Nanobody substitutions against an IrrE N-terminal-like domain-containing protein

The target is an IrrE N-terminal-like domain-containing protein from Actinomycetes: MFNPWRRLRELDHVELTWAVMPGVLGLTDGRRRILLHPHQSQAQRRSTLAHELAHLELRHGPGGSAGEERDACALAATWLVPLDRLVDAARWARSMQELADELWVDVDTVETRLAILTEPERAELVRVCAEVDVP

The starting nanobody, numbered sequentially rather than by an antibody scheme, is: QLQLQESGPGLVKPSETLSLTCTVSGGSPLINIFSWGWIRQPPGKGLEWIGHIDGRGTTNYEPSLENRVTISVDTSKNQFSLKLSSVTAADTAVYYCARLDEGGDIDHRGQGTLVTVSS

All structures and binding effects described here are computed rather than measured, and they may be mistaken.

The first mutant combines L30N and I33L in CDR1, and computed binding goes down relative to the start. Neither sequence can be placed reliably on the target, so contacts cannot explain the difference. The starting sequence remains the working design.

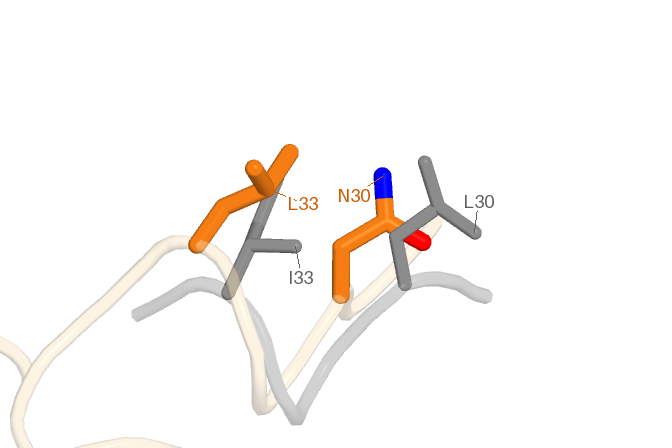
L30N and I33L, with the old binder laid onto the new pose; close-ups show old side chains in gray, new ones in orange and target residues in blue, though none is near enough to draw here. Only one of the repeated predictions is pictured each time, with dashes for its possible hydrogen bonds; only those that persist from model to model count as bonds in the text.

G55H, in CDR2, is predicted to bind more tightly than the start. The nanobody now adopts a well-defined pose, in which His55 hydrogen-bonds to the target's helical residues Glu119 and Arg122 and rests against the arginine. A histidine ring can both donate and accept hydrogen bonds, so it probably supplies an anchor that glycine, with no side chain, cannot. G55H enters the working design.

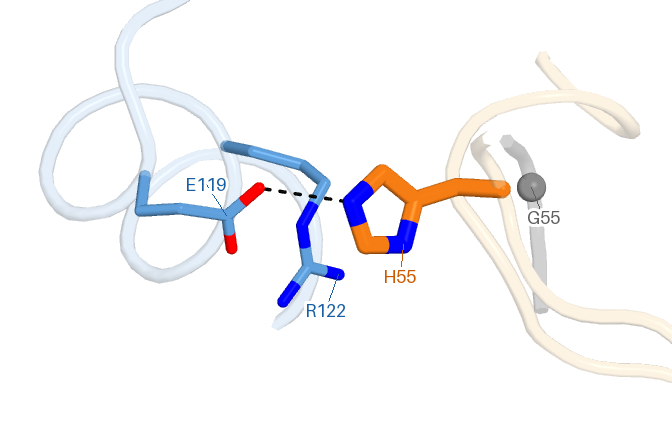
G55H with target residues Glu119 and Arg122.

The CDR1 substitution G27Q is expected to hurt binding. Gly27 only grazes target Arg94 and Asp133, and glutamine does little more, brushing the same pair and Ala93. These contacts do not explain the loss, although the loop may depend on a backbone shape that glycine adopts more easily.

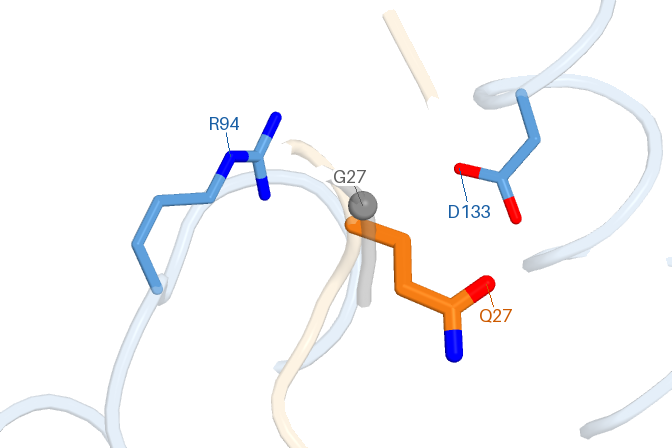
G27Q with target residues Arg94 and Asp133.

With G27K and F34L together in CDR1, computed binding falls sharply. In the working design Phe34 lies against target Val126 and Cys129, whereas the mutant has no dependable placement. Leucine may cover that nonpolar helical surface less well than an aromatic ring, and replacing Gly27 may again be costly, but the two effects cannot be separated.

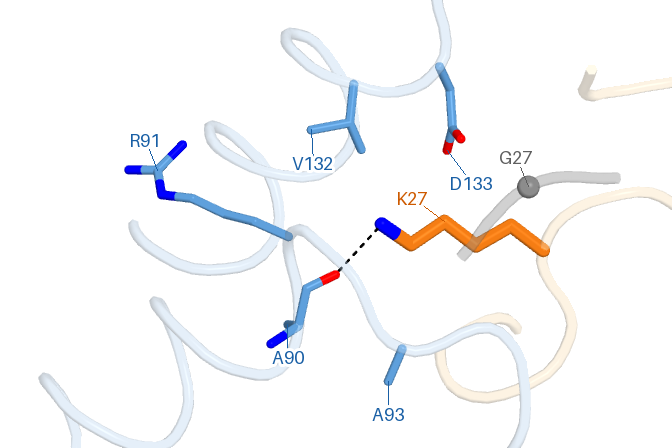
G27K with nearby target residues, including Ala90, Arg91 and Asp133.

R99H, in CDR3, makes the nanobody less likely to bind, by the model. Arg99 forms a salt bridge with target Asp133, while His99 instead touches target Val126 in a different binding pose. Histidine is shorter and mostly uncharged at neutral pH, which probably makes it a poor partner for the aspartate.

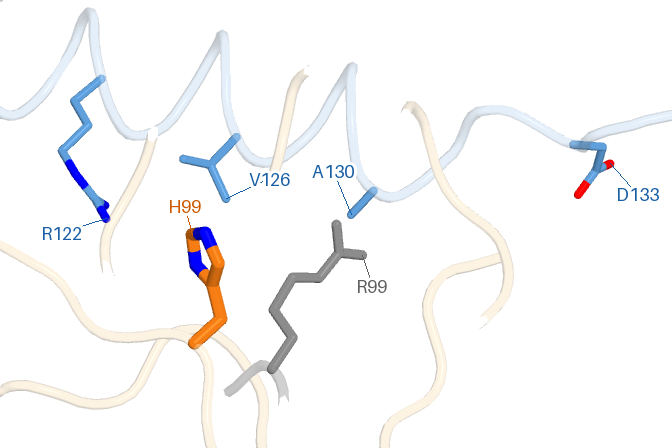
R99H with target residues Arg122, Val126, Ala130 and Asp133.

S28A, in CDR1, leaves computed binding about the same. Ser28 contacts target Cys129 and makes a backbone hydrogen bond to Asp133, whereas alanine sits against target Ala90. Elsewhere, binder Gly26 gains a backbone hydrogen bond to target Arg94, and binder Arg56 gains a salt bridge with target Glu119. The gains and losses appear to cancel, and the working design keeps serine.

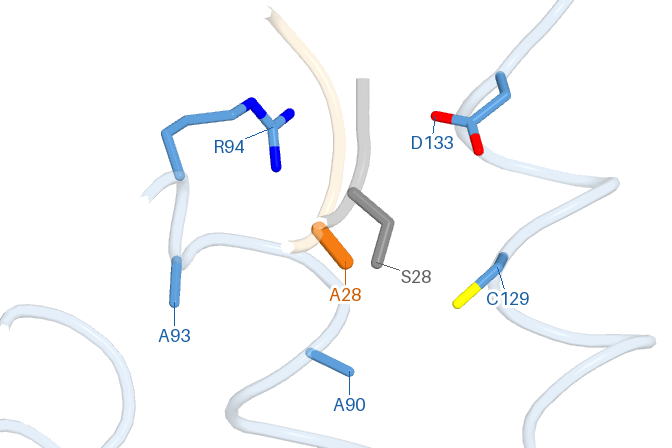
S28A with target residues Ala90, Ala93, Arg94, Cys129 and Asp133.

The CDR2 mutant H55N is predicted to bind more weakly. The histidine that engages target Glu119 and Arg122 is gone, and the pose becomes uncertain, as it is with glycine here. Asparagine can also donate and accept hydrogen bonds, so polarity alone seems insufficient. The reach of histidine, or the face its ring presents to the arginine, may matter as well.

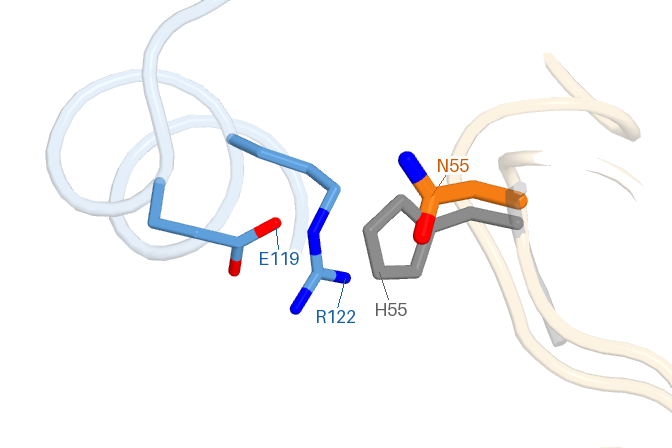
H55N with target residues Glu119 and Arg122.

H108K, in CDR3, has little effect on predicted binding. His108 hydrogen-bonds to the backbone of target Asp133, while lysine finds no lasting partner on the target. That hydrogen bond therefore appears dispensable. The substitution is not carried forward.

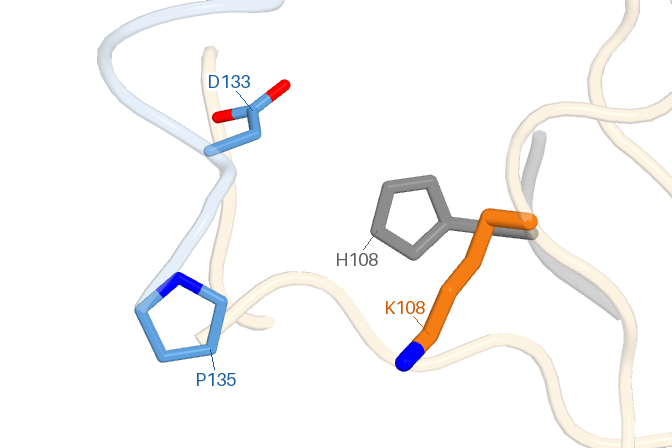
H108K with target residues Asp133 and Pro135.

Pairing P29R with I33L in CDR1 is expected to hurt binding badly. In the working design, Pro29 lies against the target loop at Arg94 and Ser95, while Ile33 meets target Leu125 and Val126 and makes a backbone hydrogen bond to Arg122. The mutant cannot be positioned with confidence. Arginine may be repelled by target Arg94, and leucine may fit the helix differently, but neither change is tested alone.

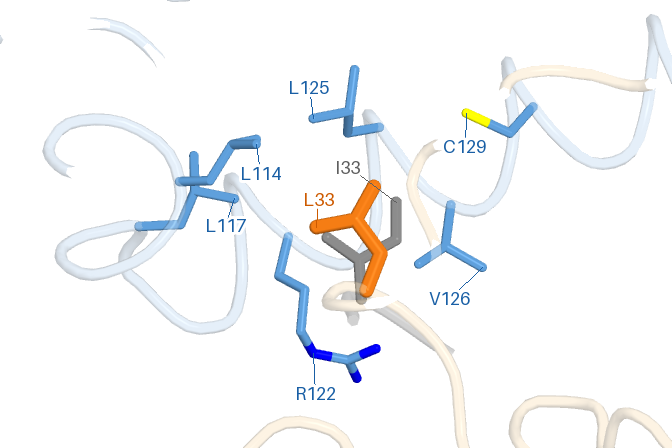
I33L with nearby target residues, including Arg122, Leu125 and Val126.

A mutant carrying H55Y in CDR2 and E102Y in CDR3 is far less likely to bind, by the model. Both original residues engage target Arg122, His55 through a hydrogen bond and Glu102 through a salt bridge, and Glu102 also touches target Val126. With two bulky, neutral tyrosines, no reliable pose emerges. Disturbing both partners of the same arginine is a plausible cause.

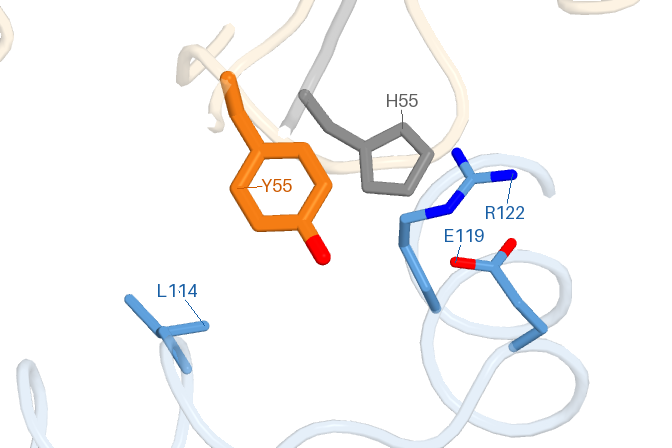
H55Y, with the mutant laid onto the earlier design's pose, beside target residues Leu114, Glu119 and Arg122.

When I33Y in CDR1 accompanies E102M in CDR3, computed binding drops steeply. The mutant's placement is uncertain, so only the old contacts offer clues. Tyrosine may be too large for the place Ile33 occupies beside target Leu125 and Val126, and methionine lacks the charge that pairs Glu102 with target Arg122. Either or both could be responsible.

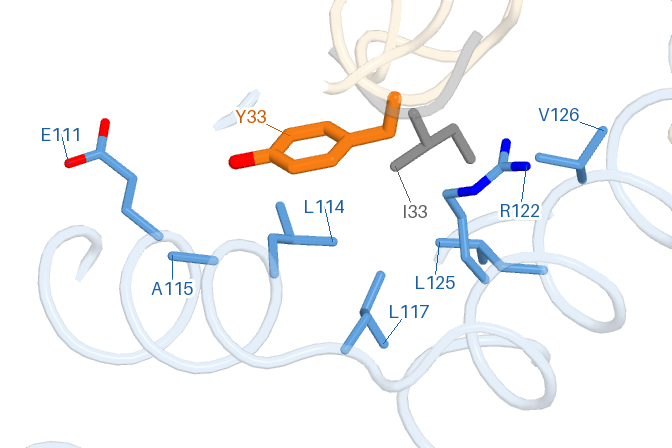
I33Y with nearby target residues, including Leu114, Arg122, Leu125 and Val126.

G26K, in CDR1, is expected neither to help nor to hurt. Gly26 makes only glancing contact with target Arg94, and lysine makes no consistent contact at all. The position seems to tolerate a long side chain without profiting from it, and glycine stays.

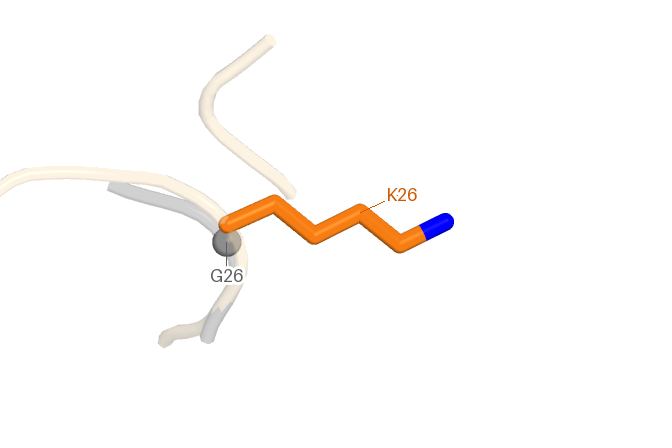
G26K, with no target residue near enough to draw.

The CDR3 mutant R99V is predicted to bind much more weakly. Valine is short and nonpolar and cannot reproduce the salt bridge from Arg99 to target Asp133, and the nanobody no longer has a well-defined pose. Together with R99H, this suggests that the position needs a long, positively charged side chain.

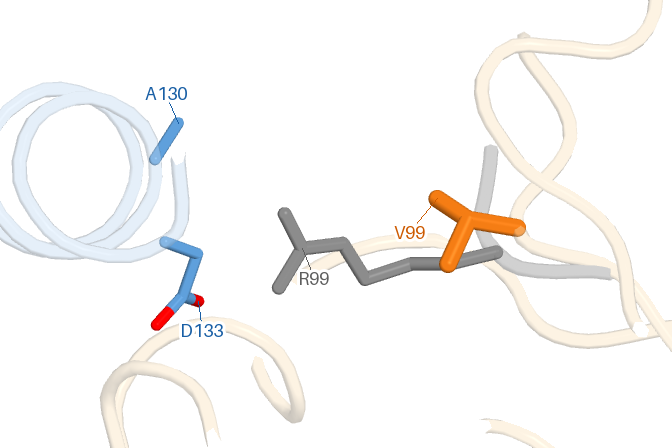
R99V, with the mutant laid onto the earlier design's pose, beside target residues Ala130 and Asp133.

With D107E and H108I together in CDR3, computed binding goes up. Asp107 has no stable contact, but the longer glutamate reaches target Val134. Ile108 gives up the histidine's hydrogen bond to the backbone of target Asp133, while binder Leu2, in the framework, gains a backbone-to-backbone hydrogen bond with that residue. The new contacts may account for the benefit, though neither substitution can be credited alone. Both join G55H in the working design.

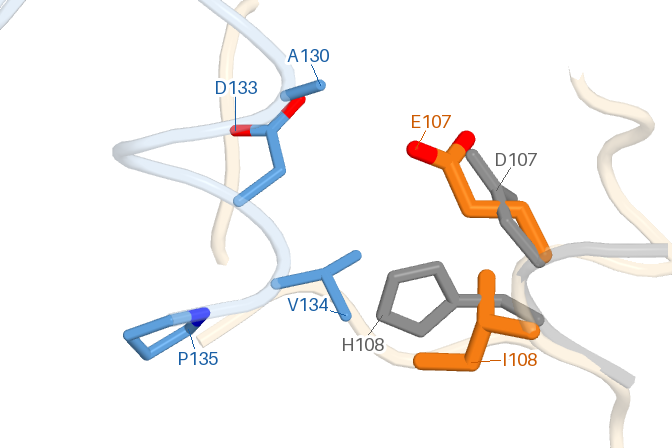
D107E and H108I with target residues Ala130, Asp133, Val134 and Pro135.

P29L, in CDR1, lowers computed binding relative to this updated design. Pro29 here lies along target Arg94, Ser95 and Met96, whereas leucine touches only Arg94. Binder Leu30 also loses contact with target Leu114, and a new hydrogen bond from binder Ser28 to target Asp133 apparently does not compensate. The compact proline ring probably both fits the target loop and holds its own neighbors in place.

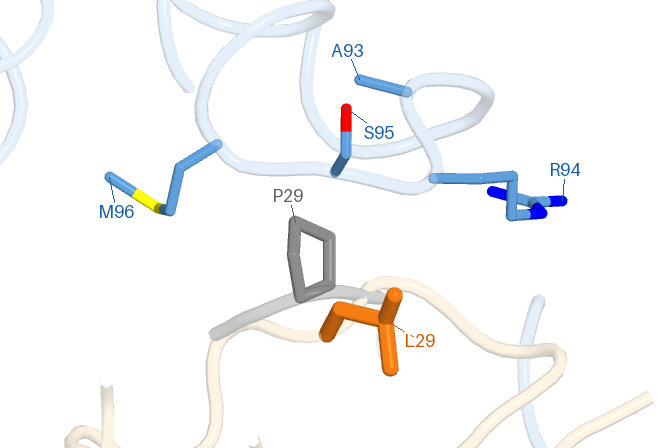
P29L with target residues Ala93, Arg94, Ser95 and Met96.

Combining P29V and I33L in CDR1 makes binding much less likely, by the model. Val29 touches target Ala93, Arg94 and Ser95 but misses Met96, while Leu33 keeps the same partners as isoleucine. Binder Leu30 shifts from target Leu125 to Cys129, and binder Gln1 picks up target Pro135. Binder His55 loses its hydrogen bond to target Arg122, and binder Arg99 loses its close packing against target Asp133. The pair seems to unsettle the wider interface, although the share due to each substitution is unknown.

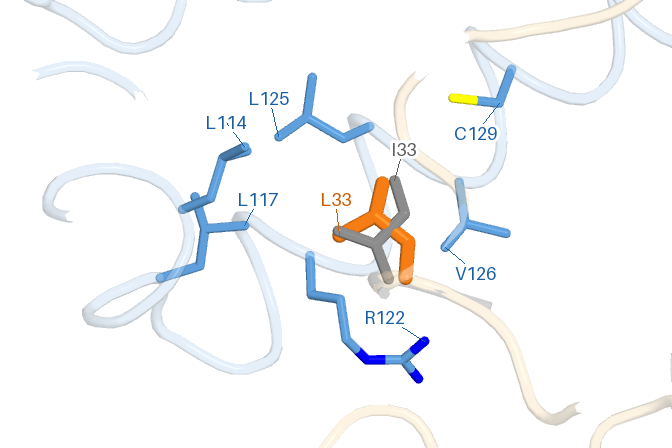
I33L with target residues Leu114, Leu117, Arg122, Leu125, Val126 and Cys129.

S28F, in CDR1, is expected to help binding. Serine touches target Cys129 and makes a backbone hydrogen bond to Asp133, whereas phenylalanine nestles among the target's helical residues Ala90, Leu99, Leu114, Leu125 and Cys129. Binder Gly26 gains a backbone hydrogen bond to target Arg94, while binder Leu2 loses its backbone bond to target Asp133 and binder Leu30 parts from target Leu125. Filling this hydrophobic pocket probably outweighs those losses, which would also explain why the much smaller alanine brings no gain. S28F is added to the working design.

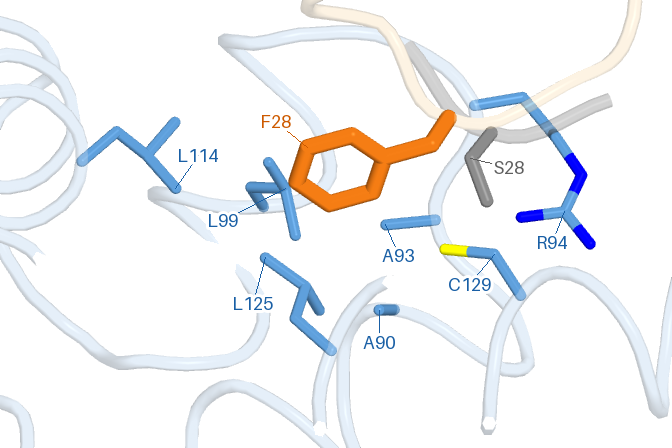
S28F with nearby target residues, including Ala90, Leu99, Leu114, Leu125 and Cys129.

The best design of the series carries S28F, G55H, D107E and H108I. It is predicted to bind far more tightly than the start, and its interface is modelled with confidence. Its sequence is: QLQLQESGPGLVKPSETLSLTCTVSGGFPLINIFSWGWIRQPPGKGLEWIGHIDHRGTTNYEPSLENRVTISVDTSKNQFSLKLSSVTAADTAVYYCARLDEGGDIEIRGQGTLVTVSS

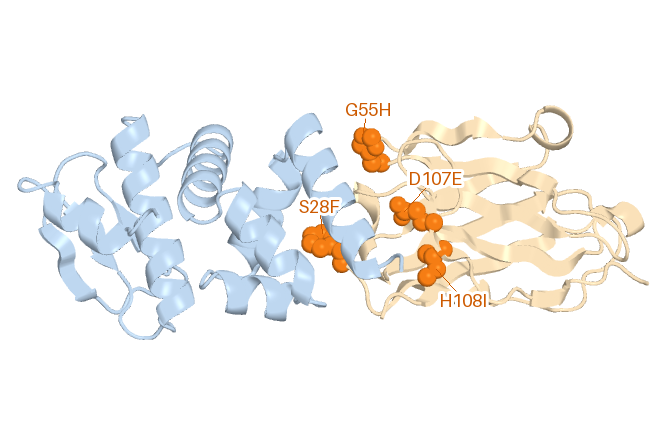
The whole final complex, with the target in pale blue, the binder in pale orange and the side chains that differ from the start as orange spheres.

Against this target, the predictions favor a nonpolar CDR1 supported by polar anchors in the other two loops. A large hydrophobic side chain at binder position 28, here phenylalanine, occupies the pocket lined by target Ala90, Leu99, Leu114, Leu125 and Cys129. Binder Pro29 fits the target loop from Arg94 to Met96, and binder Leu30, Ile33 and Phe34 cover target Leu114, Leu125, Val126 and Cys129.

The preferred anchors are histidine at binder position 55 for target Glu119 and Arg122, and arginine at position 99 for target Asp133. Binder Glu102 also appears worth keeping for its salt bridge to target Arg122, although it lies near the like-charged target Glu119 and is replaced only in double mutants. Binder Glu107, beside target Val134, is favored in combination with Ile108, while positions 26 and 108 accept lysine with little predicted effect.

The predictions argue against trading the binder's Gly27 for a long polar side chain, Pro29 for leucine, His55 for a smaller residue, or Arg99 for a shorter, neutral one. Substitutions at binder Ile33, Phe34 and Glu102 also call for caution: every mutant containing one has lower computed binding, although each carries a second change that may share the blame.